Researcher: The target is the minor capsid protein, with this sequence: MNGVKPIPAELLTDGAVLLTPTGSGYLRDNLDSVRIVRVSAITDYTTGRTRDCTELVMYFDCVNSSPSGTEFAAGQSLEYCGETYEVVSAELFAGEDPHHWRVKARKTGGEHI

The starting binder is: MEIKEAEILEIPAEKIEKELGIPVEEIIKNLPYYKDKIAKIAGIPSDYEIETAMGFVAPHEPNEDYLIIFANLRKKEQ

Modeller: All structures and binding effects here are model predictions, so experiments might show something different.

Researcher: How would binding shift if the binder took on A to G at position 58?

Modeller: It is predicted to strengthen, so the edit stays. This second-strand position only grazes the target either way. However, binder F56 trades target P8 for H100, and binder P59 gains target F93. Removing the methyl group may let these neighbours settle closer.

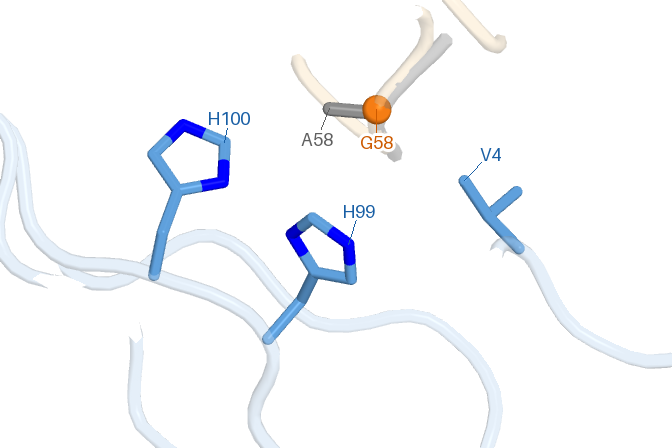
A to G at position 58 near target V4, H99 and H100, with old side chains gray, new ones orange and target residues blue. The close-ups each come from a single predicted structure, whose polar contacts are dashed; the description keeps to bonds found in a majority of the models.

Researcher: Does V to L at 57, with G to P at 58, improve recognition?

Modeller: No, predicted recognition worsens sharply, with no reliable binding pose. Both positions lay lightly against target V4 and H99. Proline lacks a backbone NH and may distort the strand, though leucine could contribute.

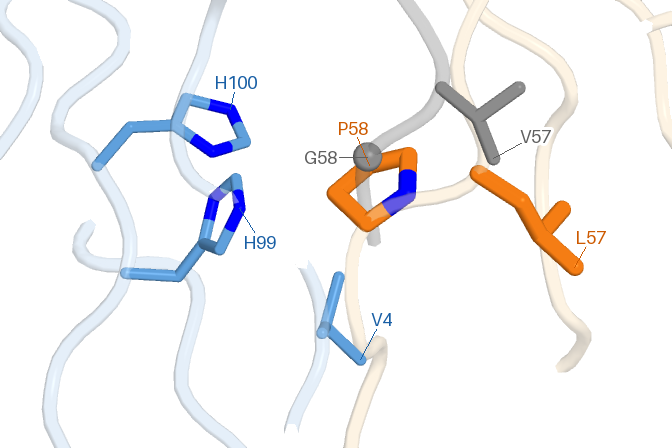
V to L at 57 and G to P at 58, near target V4, H99 and H100.

Researcher: If the best design so far acquires E to I at 7, which way would binding move?

Modeller: Probably nowhere, so it isn't adopted. This first-strand glutamate only brushed target V37, and isoleucine finds no lasting contact. Binder E5 loses its hydrogen bond to target S40, apparently at little cost.

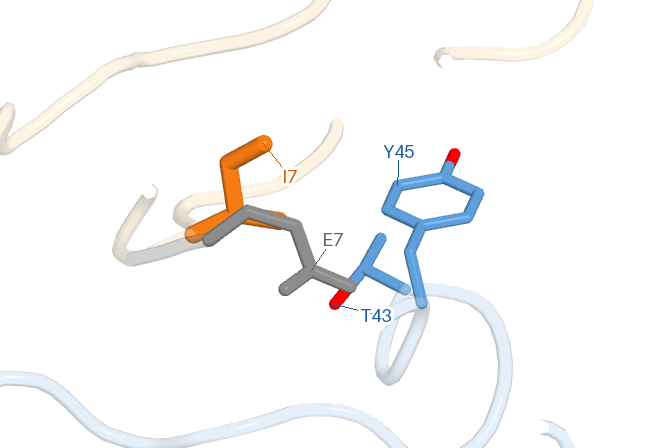
E to I at 7, with target T43 and Y45.

Researcher: Do A to V at 6, E to S at 10 and H to P at 60 reduce binding?

Modeller: Yes, greatly in the prediction, leaving no dependable pose. Binder A6 was marginal, but first-strand E10 hydrogen-bonded to target Y59 and formed a salt bridge with R102. Second-strand H60 lay against target F93 and hydrogen-bonded to R102. Losing both partners of that arginine is a plausible cause.

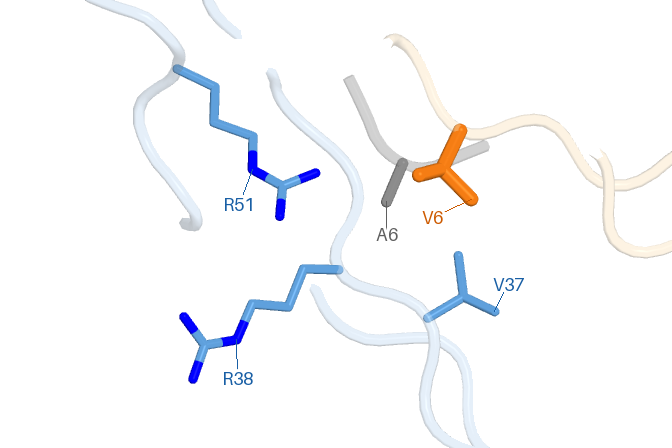
A to V at 6, with target V37, R38 and R51.

Researcher: With F to H at 56 and F to L at 70, would the complex be more or less stable?

Modeller: Much less stable, by prediction, and its pose is uncertain. Second-strand F56 nestled among target I7, L11, Y59, H99 and H100, while third-strand F70 covered L11, R35, V37 and Y59. Polar histidine and smaller leucine probably cover this largely hydrophobic surface poorly.

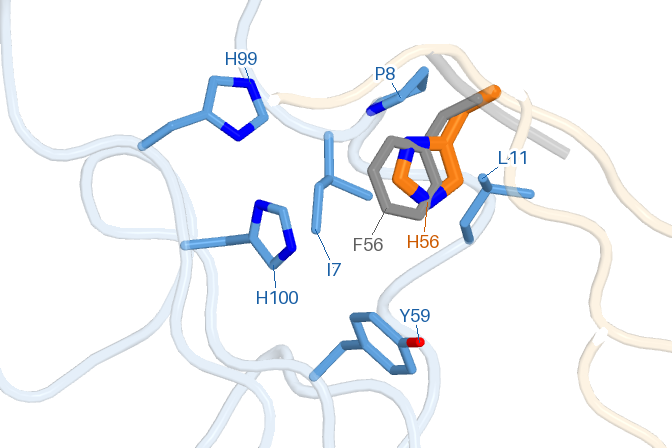
F to H at 56, overlaid on the earlier pose, with target I7, L11, Y59 and H100.

Researcher: How would binding respond to D to G at 65?

Modeller: It would likely weaken. This third-strand position loses a faint contact with target V4. Binder E5's bond to target S40 also goes, but that seemed harmless earlier. The contacts explain little; glycine may loosen the strand.

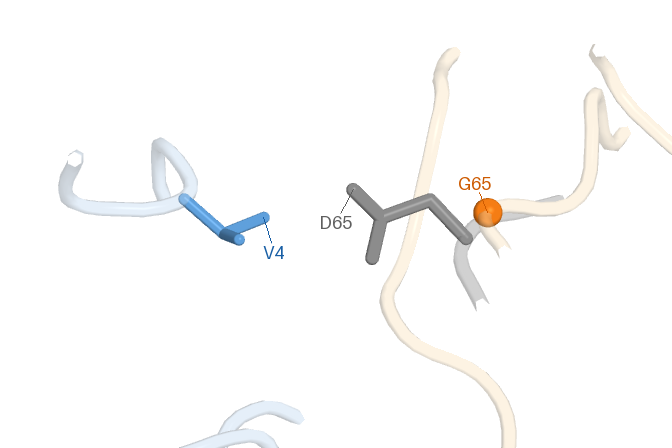
D to G at 65, near target V4.

Researcher: Do I to K at 8 and E to Y at 10 improve recognition?

Modeller: No, it is predicted to fall steeply, and no convincing pose emerges. First-strand I8 rested on target V37, V57 and Y59. Lysine would put a charge on that greasy patch, while tyrosine cannot replace E10's salt bridge to target R102. Either could be responsible.

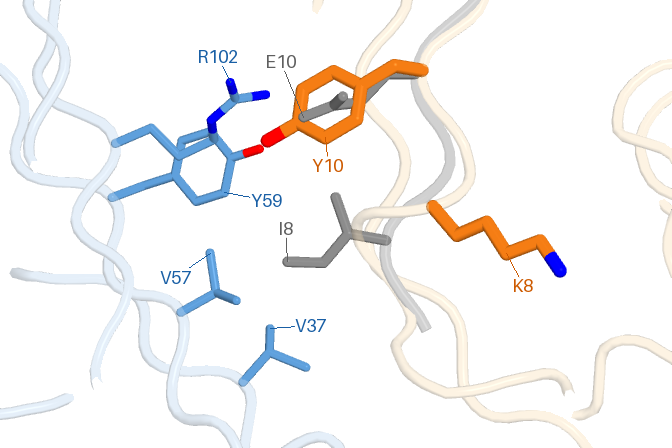
I to K at 8 and E to Y at 10, overlaid on the earlier pose, with target V37, V57, Y59 and R102.

Researcher: Where would E to P at 7 and F to G at 56 take binding?

Modeller: Far downward, most likely, with no trustworthy pose. Glycine removes the ring that sat among target I7, L11 and Y59. Binder position 7 tolerated isoleucine, but proline might also disrupt its strand.

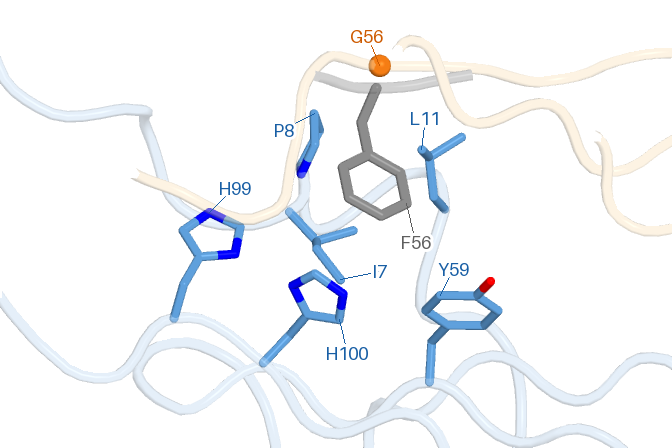
F to G at 56, overlaid on the earlier pose, with target I7, L11, Y59 and H100.

Researcher: Do E to M at 5, F to S at 56 and F to Y at 70 reduce binding?

Modeller: Yes, the predicted loss is large and the pose is unresolved. Methionine cannot keep E5's side-chain bond to target S40, serine is small and polar for F56's site, and tyrosine adds a hydroxyl to the ring covering target V37. I suspect serine most, but it isn't isolated.

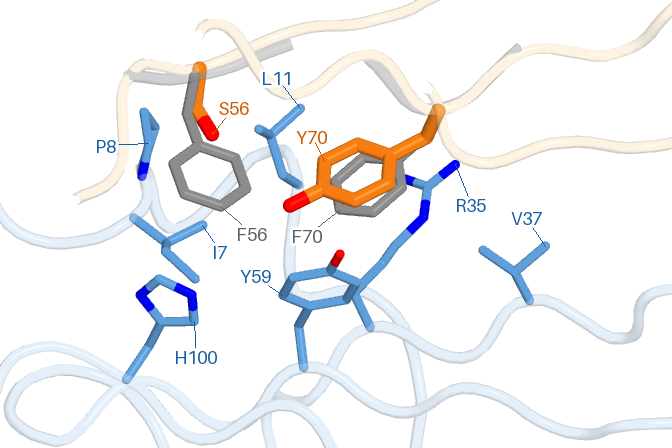
F to S at 56 and F to Y at 70, overlaid on the earlier pose, with target L11, R35, V37 and Y59.

Researcher: Would E to W at 5 and M to E at 54 make the complex more or less stable?

Modeller: More stable, as modelled, and both carry forward. First-strand W5 gives up the bond to target S40 and makes no lasting contact. Second-strand E54 still leans on target L11, as methionine did, and adds a salt bridge to R35. That charge pairing may explain the gain, though the edits arrive together.

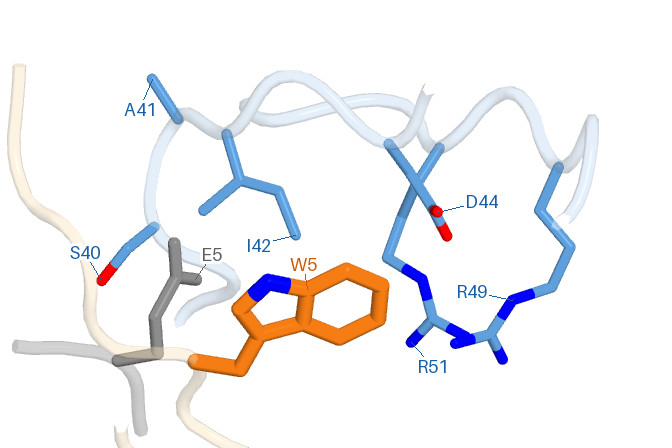
E to W at 5, with target S40, I42, R49 and R51.

Researcher: How would binding shift with E to I at 17, D to I at 47 and F to W at 56?

Modeller: It would likely weaken greatly. Binder positions 17, in the first helix, and 47, in a loop, have no steady target contact. W56 keeps phenylalanine's partners and adds target P8, and binder Y48 reaches target Y45, but binder F70 loses target V37. The larger ring may unsettle the fit, or the exposed isoleucines may hurt the fold.

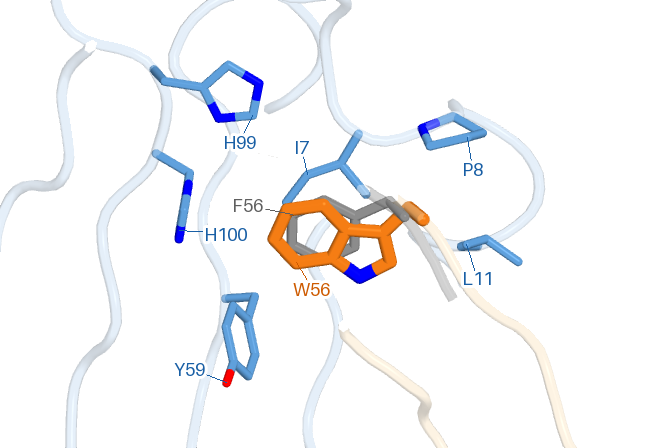
F to W at 56, with target I7, P8, L11 and Y59.

Researcher: Do K to R at 4, W to K at 5 and I to L at 22 improve recognition?

Modeller: Yes, predicted recognition improves, and all three join the best design so far. First-strand K4 skimmed target I42, but neither R4, K5 nor the loop residue L22 holds a target contact. The contacts don't explain this gain.

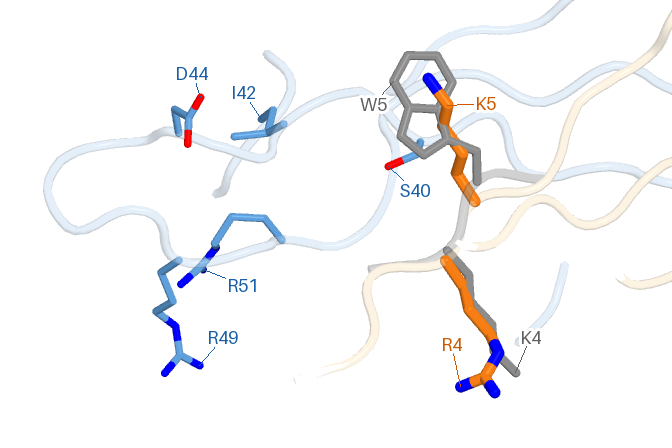
K to R at 4 and W to K at 5, with target S40, I42 and D44.

Researcher: Which way would F to M at 56, D to M at 65 and F to Q at 70 move binding?

Modeller: Most likely far downward, without a credible pose. Binder D65 only skirted target M1 and V4, whereas both phenylalanines lay against target Y59 and its surroundings. Flexible methionine and polar glutamine probably substitute badly for flat, nonpolar rings.

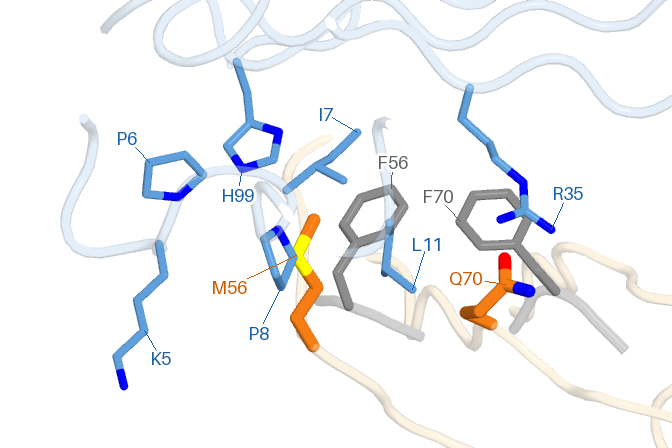
F to M at 56 and F to Q at 70, with target I7, L11, R35 and H99.

Researcher: Do A to N at 6, A to V at 13 and D to E at 47 reduce binding?

Modeller: No, predicted binding holds, but the edits aren't kept. First-strand N6 remains loosely beside target V37 and R38, while helix position 13 and loop position 47 stay clear. Binder E2 gains a hydrogen bond to target S40 and binder F56 loses target H100, with no evident net effect.

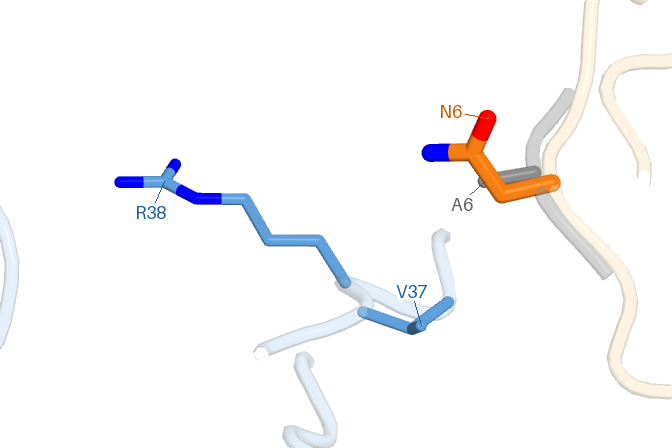
A to N at 6, near target V37 and R38.

Researcher: Would A to L at 6, G to M at 55 and E to F at 61 stabilize or destabilize the complex?

Modeller: They are expected to destabilize it greatly. Binder L6 now presses on target V37, second-strand M55 only grazes L11 as glycine did, and loop residue F61 loses glutamate's faint touch on F93. Binder F56 also loses target H100. Added bulk may hinder seating, but no single cause stands out.

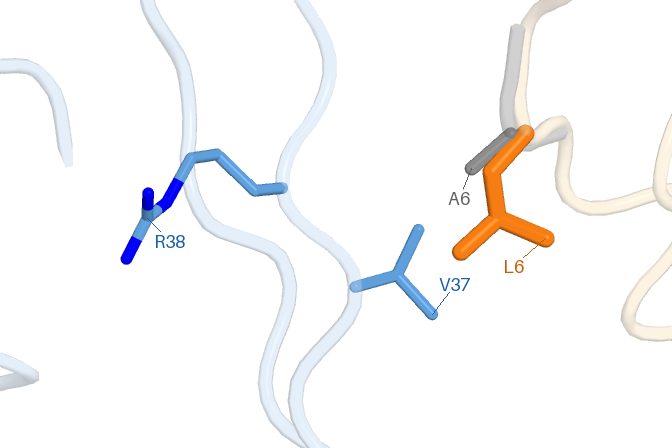
A to L at 6, near target V37 and R38.

Researcher: How would binding shift with P to V at 59?

Modeller: It would likely weaken a great deal. Valine keeps this second-strand position's contacts with target V4, A94 and H99 but loses F93. Binder F56 slips off target H99 and H100 and picks up P8. Proline's rigid ring probably both fits here and positions the strand.

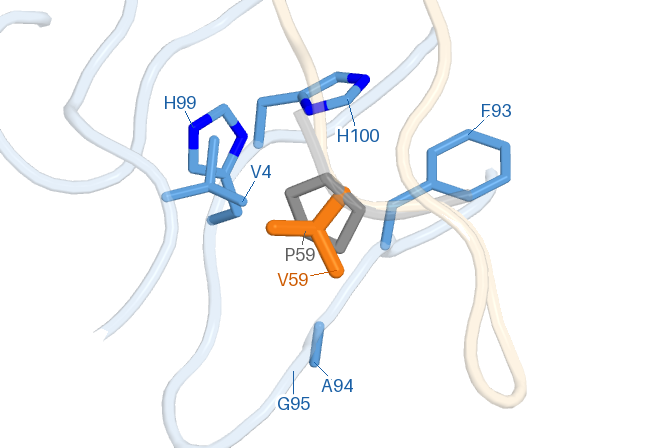
P to V at 59, with target V4, F93, A94 and H99.

Researcher: Does H to F at 60 improve recognition?

Modeller: No, predicted recognition is much worse. Phenylalanine still lies against target F93 but cannot make histidine's hydrogen bond to R102, and binder F56 loses target H100. This site seems to need a ring with a polar atom.

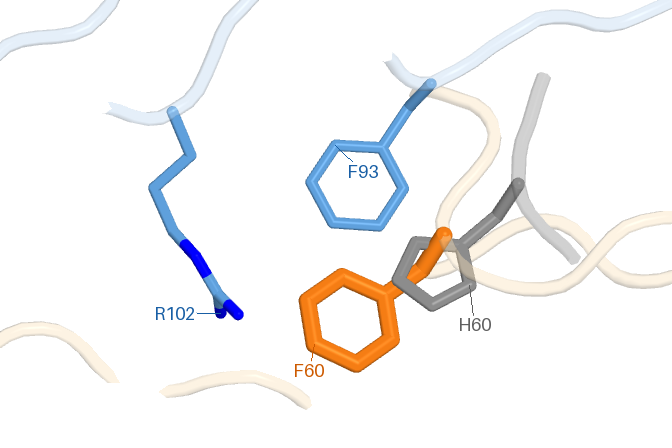
H to F at 60, with target F93 and R102.

Researcher: Where would I to W at 8, G to I at 55 and P to V at 59 send binding?

Modeller: Steeply downward, most likely, with no settled pose. V59 was already costly alone. Tryptophan may also crowd I8's place on target V37, V57 and Y59, and isoleucine adds bulk beside target L11.

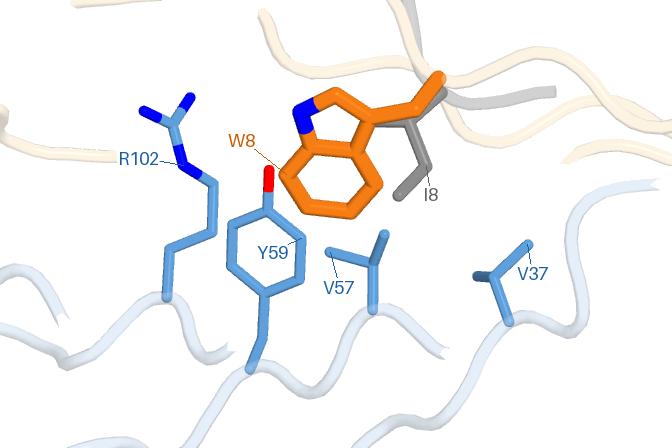
I to W at 8, overlaid on the earlier pose, with target V37, V57, Y59 and R102.

Researcher: Which design is best overall?

Modeller: The one from step 12, which has a confidently modelled interface and is predicted to bind far better than the start. It carries R4, K5, L22, E54 and G58: MEIRKAEILEIPAEKIEKELGLPVEEIIKNLPYYKDKIAKIAGIPSDYEIETAEGFVGPHEPNEDYLIIFANLRKKEQ

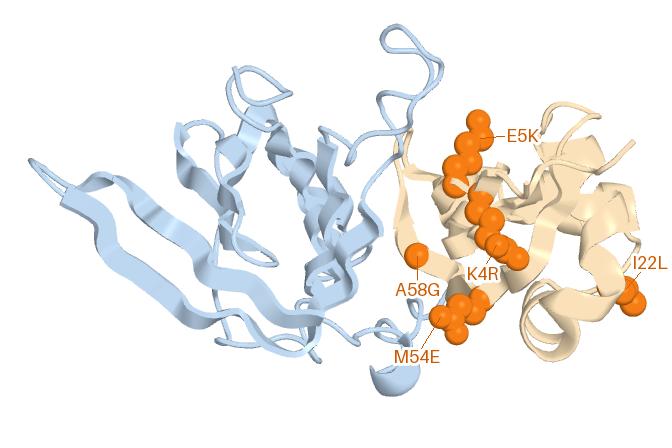
The final complex, with the target pale blue, the binder pale orange and side chains that differ from the start as orange spheres.

Researcher: What does this target want from a binder?

Modeller: The predictions favor nonpolar strand residues around target Y59: binder I8, F56, I68 and F70, which together also cover target I7, L11, V37 and V57. Acidic side chains suit the target's arginines, with binder E10 facing R102 and E54 facing R35. Support for these positions comes from contacts and combined edits, and I68 is never varied.

Single edits give firmer support for glycine at binder position 58, proline at 59 against target F93, and histidine at 60 bonding to target R102. The predictions argue against glycine at 65 and, less directly, against changing either phenylalanine, adding charge or bulk at 8, enlarging G55 or putting new prolines into the strands.